How does a protein grip a surface made of exposed strand and acidic helix? Backbone groups along the strand need hydrogen-bond partners, and the carboxylates on the helix are costly to take out of water. That is the problem posed by our target, an acylphosphatase from an unclassified Candidatus Omnitrophota bacterium, and our binder is a nanobody. Nothing here has been assayed: the structures and all effects on binding are a model's predictions.

Here is the target: MIAHILYSGRVQGVGFRYTVHRYALDLGLKGTVRNSAAGDVEIYVQGAQDDIDKMCSLIERHFDGYISNKEISYSKEDKVYHDFRITF

And here is the starting nanobody: QVQLVESGGGLVQAGGSLRLSCAASGRTSSIYYIGWFRQAQGKEREFVATIHGRKPFTYYTNSVKGRFTISRDDATNTVYLQMNSLKPEDTAIYYCAAAVDPDESAARSAEYMDYWGQGTQVTVSS

Backbone model:
């Protein structure tokens, strides 16, 4: 499964991407995380559905009060990520 | 406990638009996730879109991303599904559903839904 996630709010410059990277690695998830020009954090994450849900729960608990909006969409795997990377 | 009533279905040509409404009543403060599933003829019920009951968090199946928008009016306890750029493949019975389970898997899984509406037919002709 691949999820595309947009987190909005006070999410840039607060260690958000590095925290996402750590959780993704701990859960064995693959994909990318980046800051967008619009001020959001964008995640593409591939893995088991339950692990993706757990990653989201951990992020949202850690950054409670910083996140003002989340949009997520789910697709079947049509791309293979090798690792989890912060991109720019 | 919670009653869900859908409206807004109908027949529309491909490329057209429809707006579905789901009016929730009863113990609506217990709802963590509310949204839409659909069932095409001969198919299993599938996840379409869900919104969190308190937070501005939205959840979509990828095939409707960019075409469908879920929203919530808290004053009227109504959830809307704006469906644009409709395709014949969108033809289905659309069900409003709500979950009281806070687990995020309940946002997209029919088996976690505690309440269901009666369904409204959407037919997209080519």
């Amino acid at each position: 499964m691949i999820a595309h996630i947009l987190y909005s709010g006070r999410v840039q410059g607060v260690g958000f991407r590095y925290t996402v990277h750590r959780y993704a690695l701990d859960l064995g998830l693959k994909g990318t995380v980046r800051n967008s020009a619009a001020g959001d954090v964008e995640i593409y994450v591939q893995g088991a559905q339950d692990d993706i849900d757990k990653m989201c729960s951990l992020i949202e608990r850690h950054f409670d009060g910083y996140i003002s909006n989340k949009e997520i969409s789910y697709s079947k795997e049509d791309k293979v990520y090798h690792d989890f990377r912060i991109t720019f | 406990q919670v009653q869900l009533v859908e409206s807004g279905g109908g027949l529309v040509q491909a490329g057209g638009s429809l707006r579905l409404s789901c009016a929730a009543s009863g113990r609506t403060s217990s709802i963590y996730y509310i949204g839409w599933f659909r069932q095409a003829q001969g198919k299993e019920r599938e996840f379409v879109a869900t919104i969190h009951g308190r937070k501005p968090f939205t959840y979509y199946t990828n095939s409707v991303k960019g075409r469908f928008t879920i929203s919530r009016d808290d004053a009227t306890n109504t959830v809307y599904l704006q469906m644009n750029s409709l395709k014949p493949e969108d033809t289905a019975i659309y069900y409003c559903a709500a979950a009281v389970d806070p687990d995020e898997s309940a946002a997209r899984s029919a088996e976690y839904m505690d309440y269901w509406g009666q369904g409204t037919q959407v037919t997209v002709s080519s």

I number each chain sequentially, without an antibody numbering scheme. The binder's CDR2 loop and adjoining framework pair backbone to backbone with the target strand at Lys70, Ile72 and Tyr74, while CDR3 faces the target helix around Asp53. Each step mutates the binder's parent sequence, meaning the best design so far.

We begin with Phe57→Ser, Tyr59→Trp and Ser105→Glu, and honestly, this mutant looks like a large setback for predicted binding. In the parent, CDR2's Phe57 rests against the target's Glu60, Ile67, Asn69 and Lys70, its neighbour Tyr59 covers Ile72 and Tyr74, and CDR3's Ser105 grazes Asp53. The mutant has no reliable docking, and we cannot divide the blame among three changes.

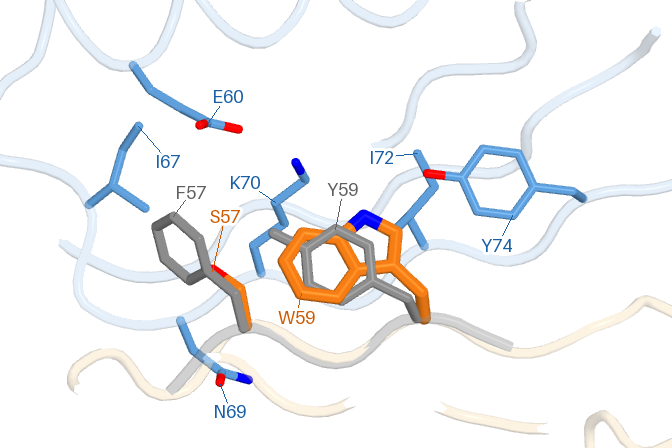
Phe57→Ser and Tyr59→Trp are overlaid on the parent's pose near Glu60, Ile67, Lys70, Ile72 and Tyr74, with old side chains gray, new ones orange and target residues blue. These views use one predicted model apiece and draw its polar contacts as dashes; only those that persist from model to model count as bonds in the text.

With Phe57→His alone, predicted binding comes out far weaker than for the parent sequence. The model can no longer place the binder with confidence. Histidine keeps a ring, but a smaller, more polar one, presumably a poor match for the target's Ile67 and the hydrocarbon stems around it.

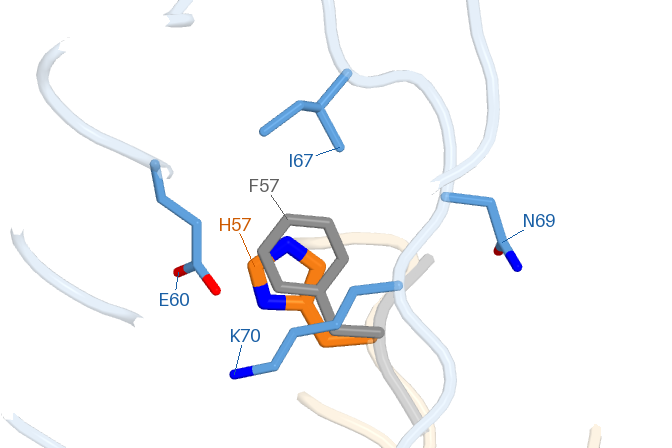
Phe57→His is shown with the target's Glu60, Ile67, Asn69 and Lys70.

If we engineer in Pro56→Asn, Thr58→Trp and Arg108→Tyr, the target is predicted to find a tighter partner. Positions 56 and 58 keep their backbone bonds to the strand, while Asn56 adds a hydrogen bond to the target's Asn69 and Trp58 lies against Asn69 and Glu71. In CDR3, Tyr108 trades arginine's salt bridge to the target's Asp53 for a hydrogen bond and packing, still touching Gln49 and Tyr74. The binder's Ser105 now bonds to Asp53 too. No single mutation can claim the credit, and all three enter the parent sequence.

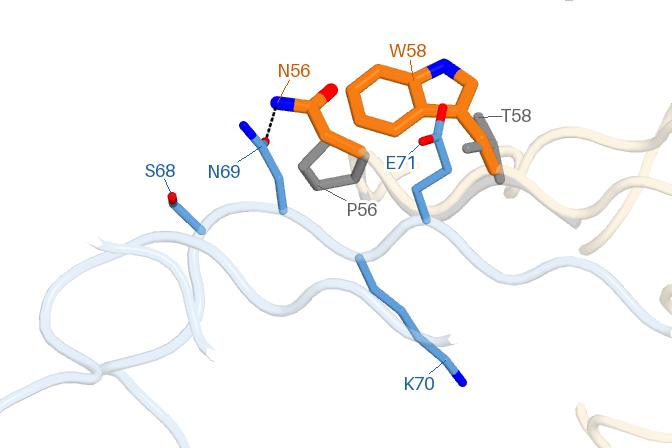
Thr58→Trp and Pro56→Asn are shown with the target's Ser68, Asn69, Lys70 and Glu71.

Next it is Asp101→Ser that we evaluate, and the result is a tighter predicted binder. Neither residue at this CDR3 position makes lasting contact with the target, so contacts do not explain the gain. Shedding a negative charge may help opposite an acidic helix, but that is conjecture. We carry Ser101 forward.

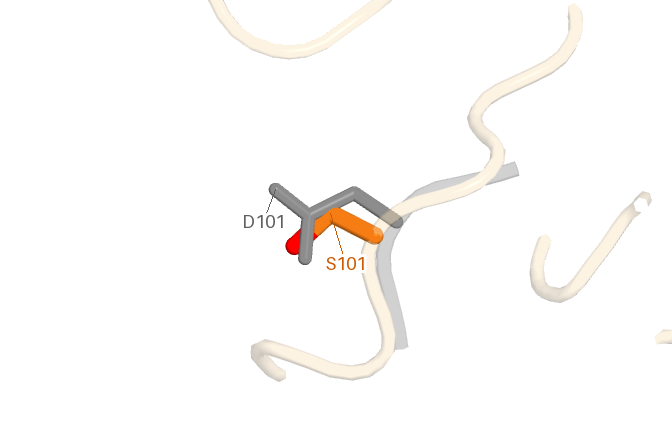
Asp101→Ser is shown, with no target residue near enough to draw.

Once we consider Ser105→Ala, binding is expected to stay about level. Alanine gives up the hydrogen bond to the target's Asp53 and only brushes it. That bond seems worth little, perhaps because water serves equally well. The parent keeps serine.

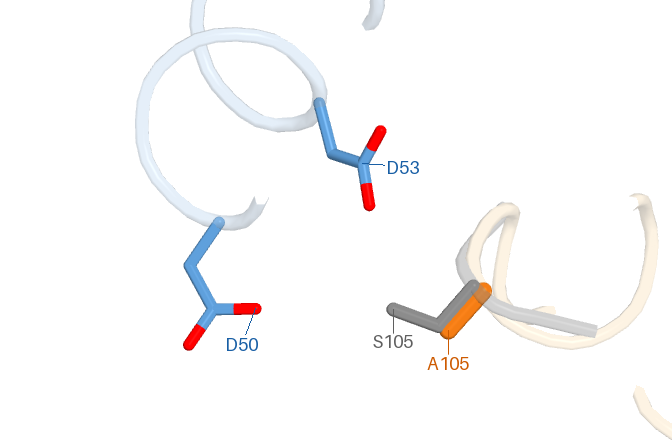
Ser105→Ala is shown with the target's Asp50 and Asp53.

For Tyr59→Lys, the direction of predicted binding is sharply downward. Tyrosine lays a broad ring over the target's Ile72 and Tyr74, and with lysine no dependable pose emerges. A flexible, charged chain is probably poor cover for that hydrophobic patch.

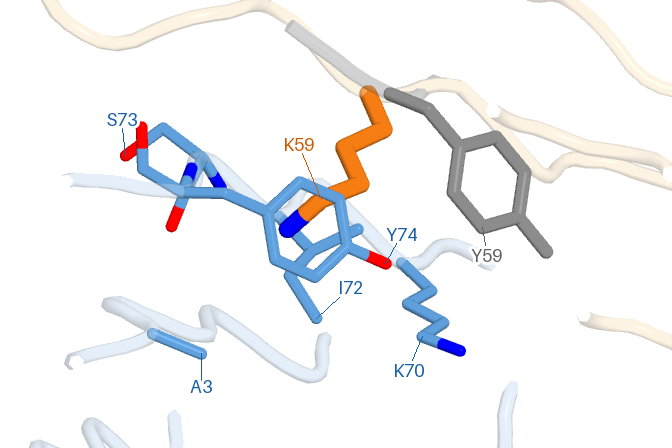
Tyr59→Lys is overlaid on the parent's pose near the target's Lys70, Ile72, Ser73 and Tyr74.

Now Ser105→Pro, which honestly looks like a wash in the prediction. Proline also loses the bond to the target's Asp53, leaving a glancing contact. The loop apparently tolerates even a constrained backbone here, but the parent stays as it is.

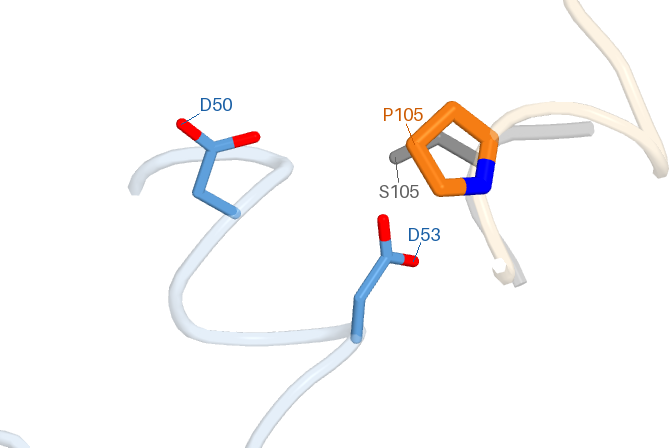
Ser105→Pro is shown with the target's Asp50 and Asp53.

With Phe57→Leu, computed binding comes out far weaker. The parent's ring sits against the target's Glu60, Asn69 and Lys70, whereas the mutant finds no convincing placement. Hydrophobicity alone seems insufficient, and the ring's size and flatness may matter too.

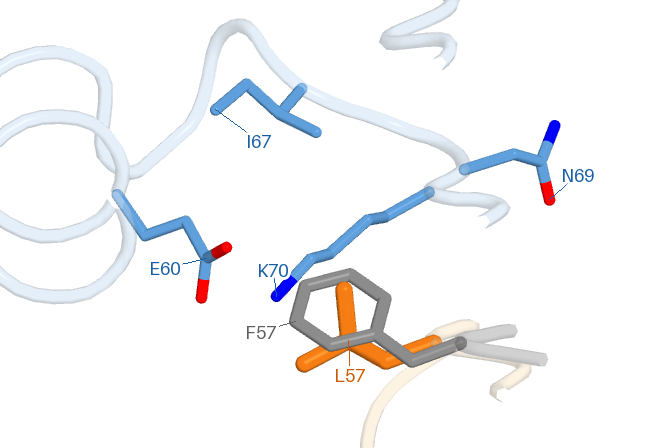
Phe57→Leu is shown with the target's Glu60, Ile67, Asn69 and Lys70.

If we introduce Asn56→Phe, Phe57→His and Tyr59→Phe together, the target should find a much looser partner, according to the model. The mutations remove the amide that bonds to the target's Asn69, the phenyl ring beside Lys70 and the hydroxyl of the ring covering Ile72, and the docking becomes uncertain. His57 was already damaging alone, so we learn little about either new phenylalanine.

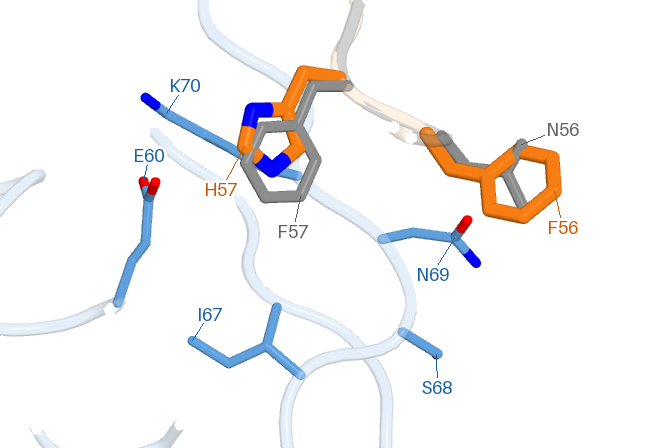
Phe57→His and Asn56→Phe are shown with the target's Glu60, Ile67, Ser68, Asn69 and Lys70.

Then it is Phe57→Ser by itself, and we get a looser predicted binder. Serine still touches the target's Lys70 but no longer reaches Glu60 or Asn69, and that lost packing is the likely cost. The contacts do not tell us why serine is less damaging than histidine or leucine.

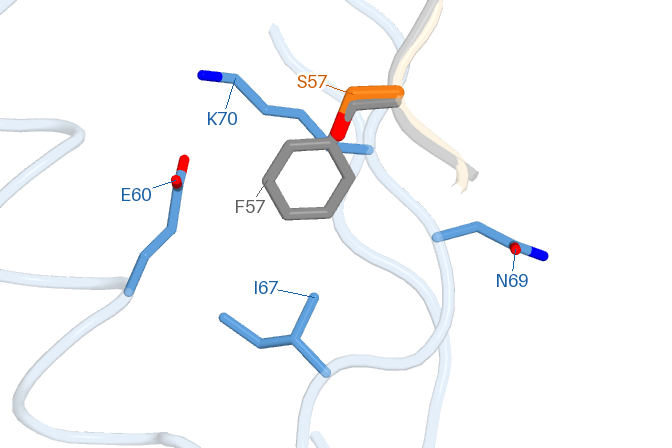
Phe57→Ser is shown with the target's Glu60, Ile67, Asn69 and Lys70.

Once we make Ser109→Arg, binding is expected to increase. Serine has no steady partner, but arginine reaches from CDR3 to the target helix, lying against Gln49 and forming salt bridges with Asp50 and Asp53. A long, positive side chain is a natural complement to those neighbouring carboxylates. Elsewhere, the binder's Glu104 eases its like-charge clash with Asp53 and meets the target's Cys56, Phe57 regains Ile67, and Tyr108 lets go of Gln49. Arg109 joins the parent sequence.

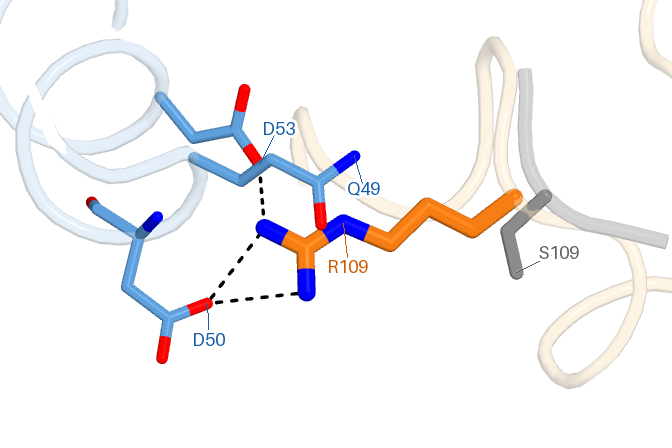
Ser109→Arg is shown with the target's Gln49, Asp50 and Asp53.

For Tyr59→Thr, the predicted direction is downward. Threonine still touches the target's Ile72 and Tyr74, but the binder's framework Phe47 loses Tyr74, while Glu104 picks up the target's Ser57. I infer that touching the same residues is no substitute for covering them with a ring.

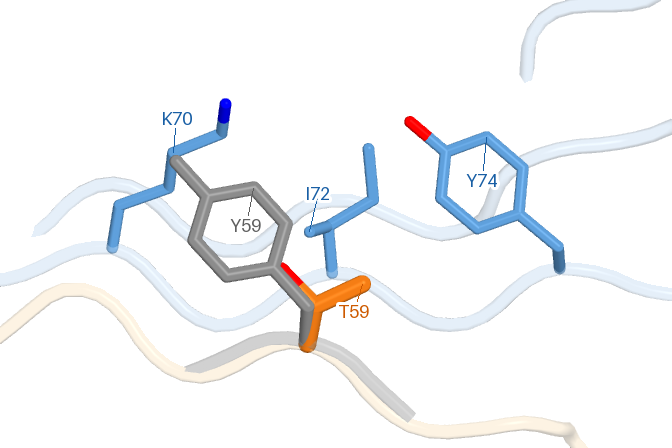
Tyr59→Thr is shown with the target's Lys70, Ile72 and Tyr74.

Take Phe57→Pro, Trp58→Phe and Tyr59→Val, which honestly look like a major loss of predicted binding. No trustworthy pose remains. Both rings flanking position 58 are gone, the ring against the target's Asn69 shrinks, and proline may distort the stretch that pairs with Lys70 and Ile72. We cannot separate these effects.

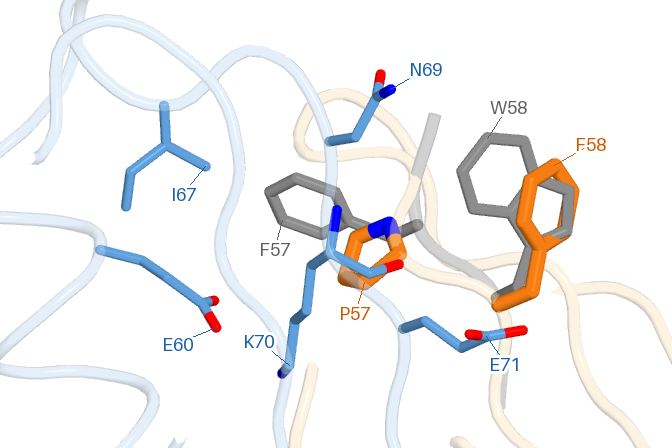
Phe57→Pro and Trp58→Phe are overlaid on the parent's pose near the target's Glu60, Ile67, Asn69, Lys70 and Glu71.

With Tyr59→Leu, modelled binding comes out far weaker, and the binder has no settled position. Leucine is hydrophobic, yet it evidently cannot stand in for tyrosine over the target's Ile72 and Tyr74. Why threonine does less harm is unclear from the contacts.

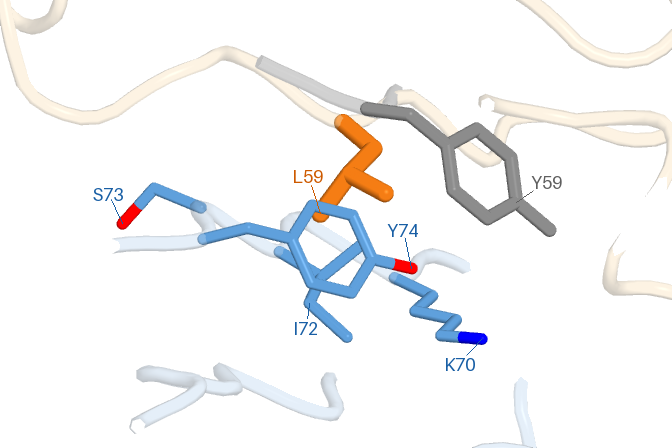
Tyr59→Leu is overlaid on the parent's pose near the target's Lys70, Ile72, Ser73 and Tyr74.

If we build in Asn56→Thr, Ser105→Asn and Tyr108→Val, the target is predicted to find a much looser partner. Thr56 keeps hydrogen bonds to the target's Asn69 and Lys70 and adds one to the Ser68 backbone. Asn105, however, only skims Asp50 and Asp53, and Val108 retains Tyr74 while losing Met1 and Asp53. The binder's Phe47 and Tyr59 also part from Tyr74. Since position 105 has been tolerant, I suspect the missing ring at 108, though this step does not isolate it.

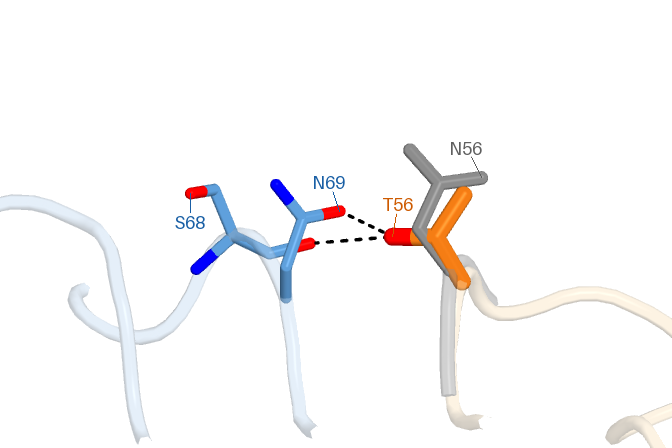
Asn56→Thr is shown with the target's Ser68 and Asn69.

Now it is Tyr59→Ser under evaluation, and the result is a far looser predicted binder. Serine hardly reaches the target's Ile72 and Tyr74, which probably leaves the patch poorly covered.

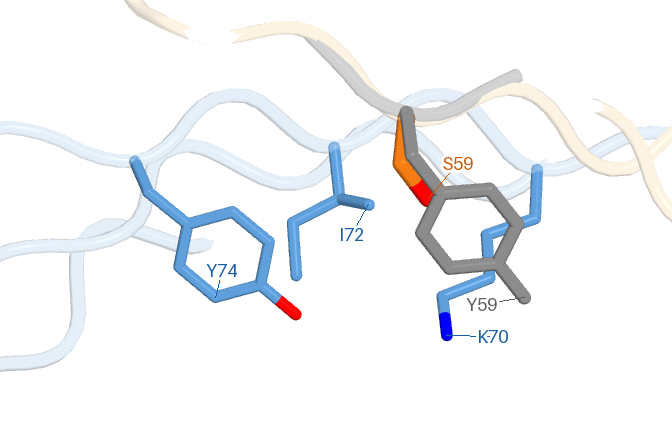
Tyr59→Ser is shown with the target's Lys70, Ile72 and Tyr74.

Once we consider Arg109→Gly, binding is expected to decrease. The salt bridges to the target's Asp50 and Asp53 vanish, as does arginine's contact with Gln49. The binder's Tyr108 returns to Gln49, and Glu104 leaves the target's Cys56. This largely reverses what arginine brought, supporting the idea that its side chain is responsible.

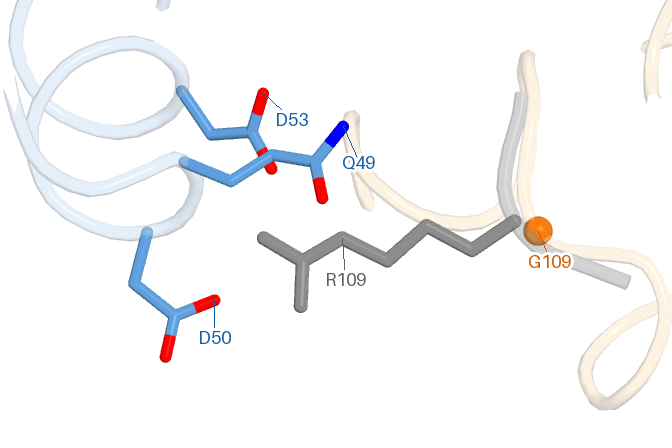
Arg109→Gly is shown with the target's Gln49, Asp50 and Asp53.

The best design overall therefore carries Pro56→Asn, Thr58→Trp, Asp101→Ser, Arg108→Tyr and Ser109→Arg. It is predicted to bind far better than the starting nanobody, with a confidently modelled interface.

Its sequence is: QVQLVESGGGLVQAGGSLRLSCAASGRTSSIYYIGWFRQAQGKEREFVATIHGRKNFWYYTNSVKGRFTISRDDATNTVYLQMNSLKPEDTAIYYCAAAVSPDESAAYRAEYMDYWGQGTQVTVSS

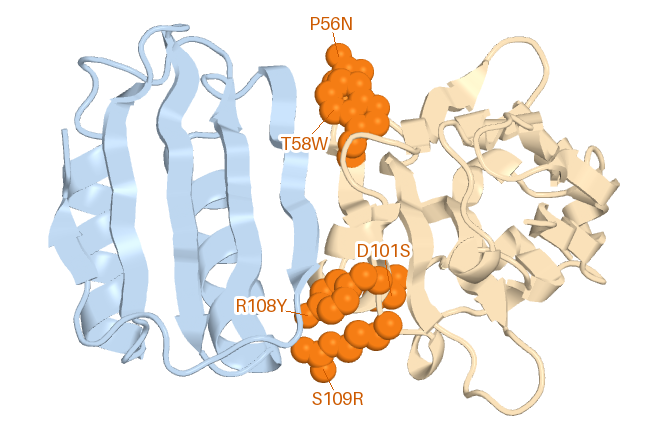
The whole final complex is shown, target pale blue and binder pale orange, with side chains that differ from the start as orange spheres.

So what does this target want? The predictions favor a binder that pairs its backbone with the target strand through positions 56, 58, 60 and 62, and keeps two rings in place: Phe57 against the target's Glu60, Ile67, Asn69 and Lys70, and Tyr59 over Ile72 and Tyr74. On the helix, they favor a long, positive side chain, Arg109, reaching the target's Asp50 and Asp53. The binder's hydrogen-bonding Asn56 and aromatic Trp58 and Tyr108 are favored as a group. Serine beats aspartate at 101 for uncertain reasons, and 105 accepts serine, alanine or proline. What the predictions warn against is stripping the side chain from 109 and, above all, exchanging the rings at 57 and 59 for small, polar or aliphatic residues.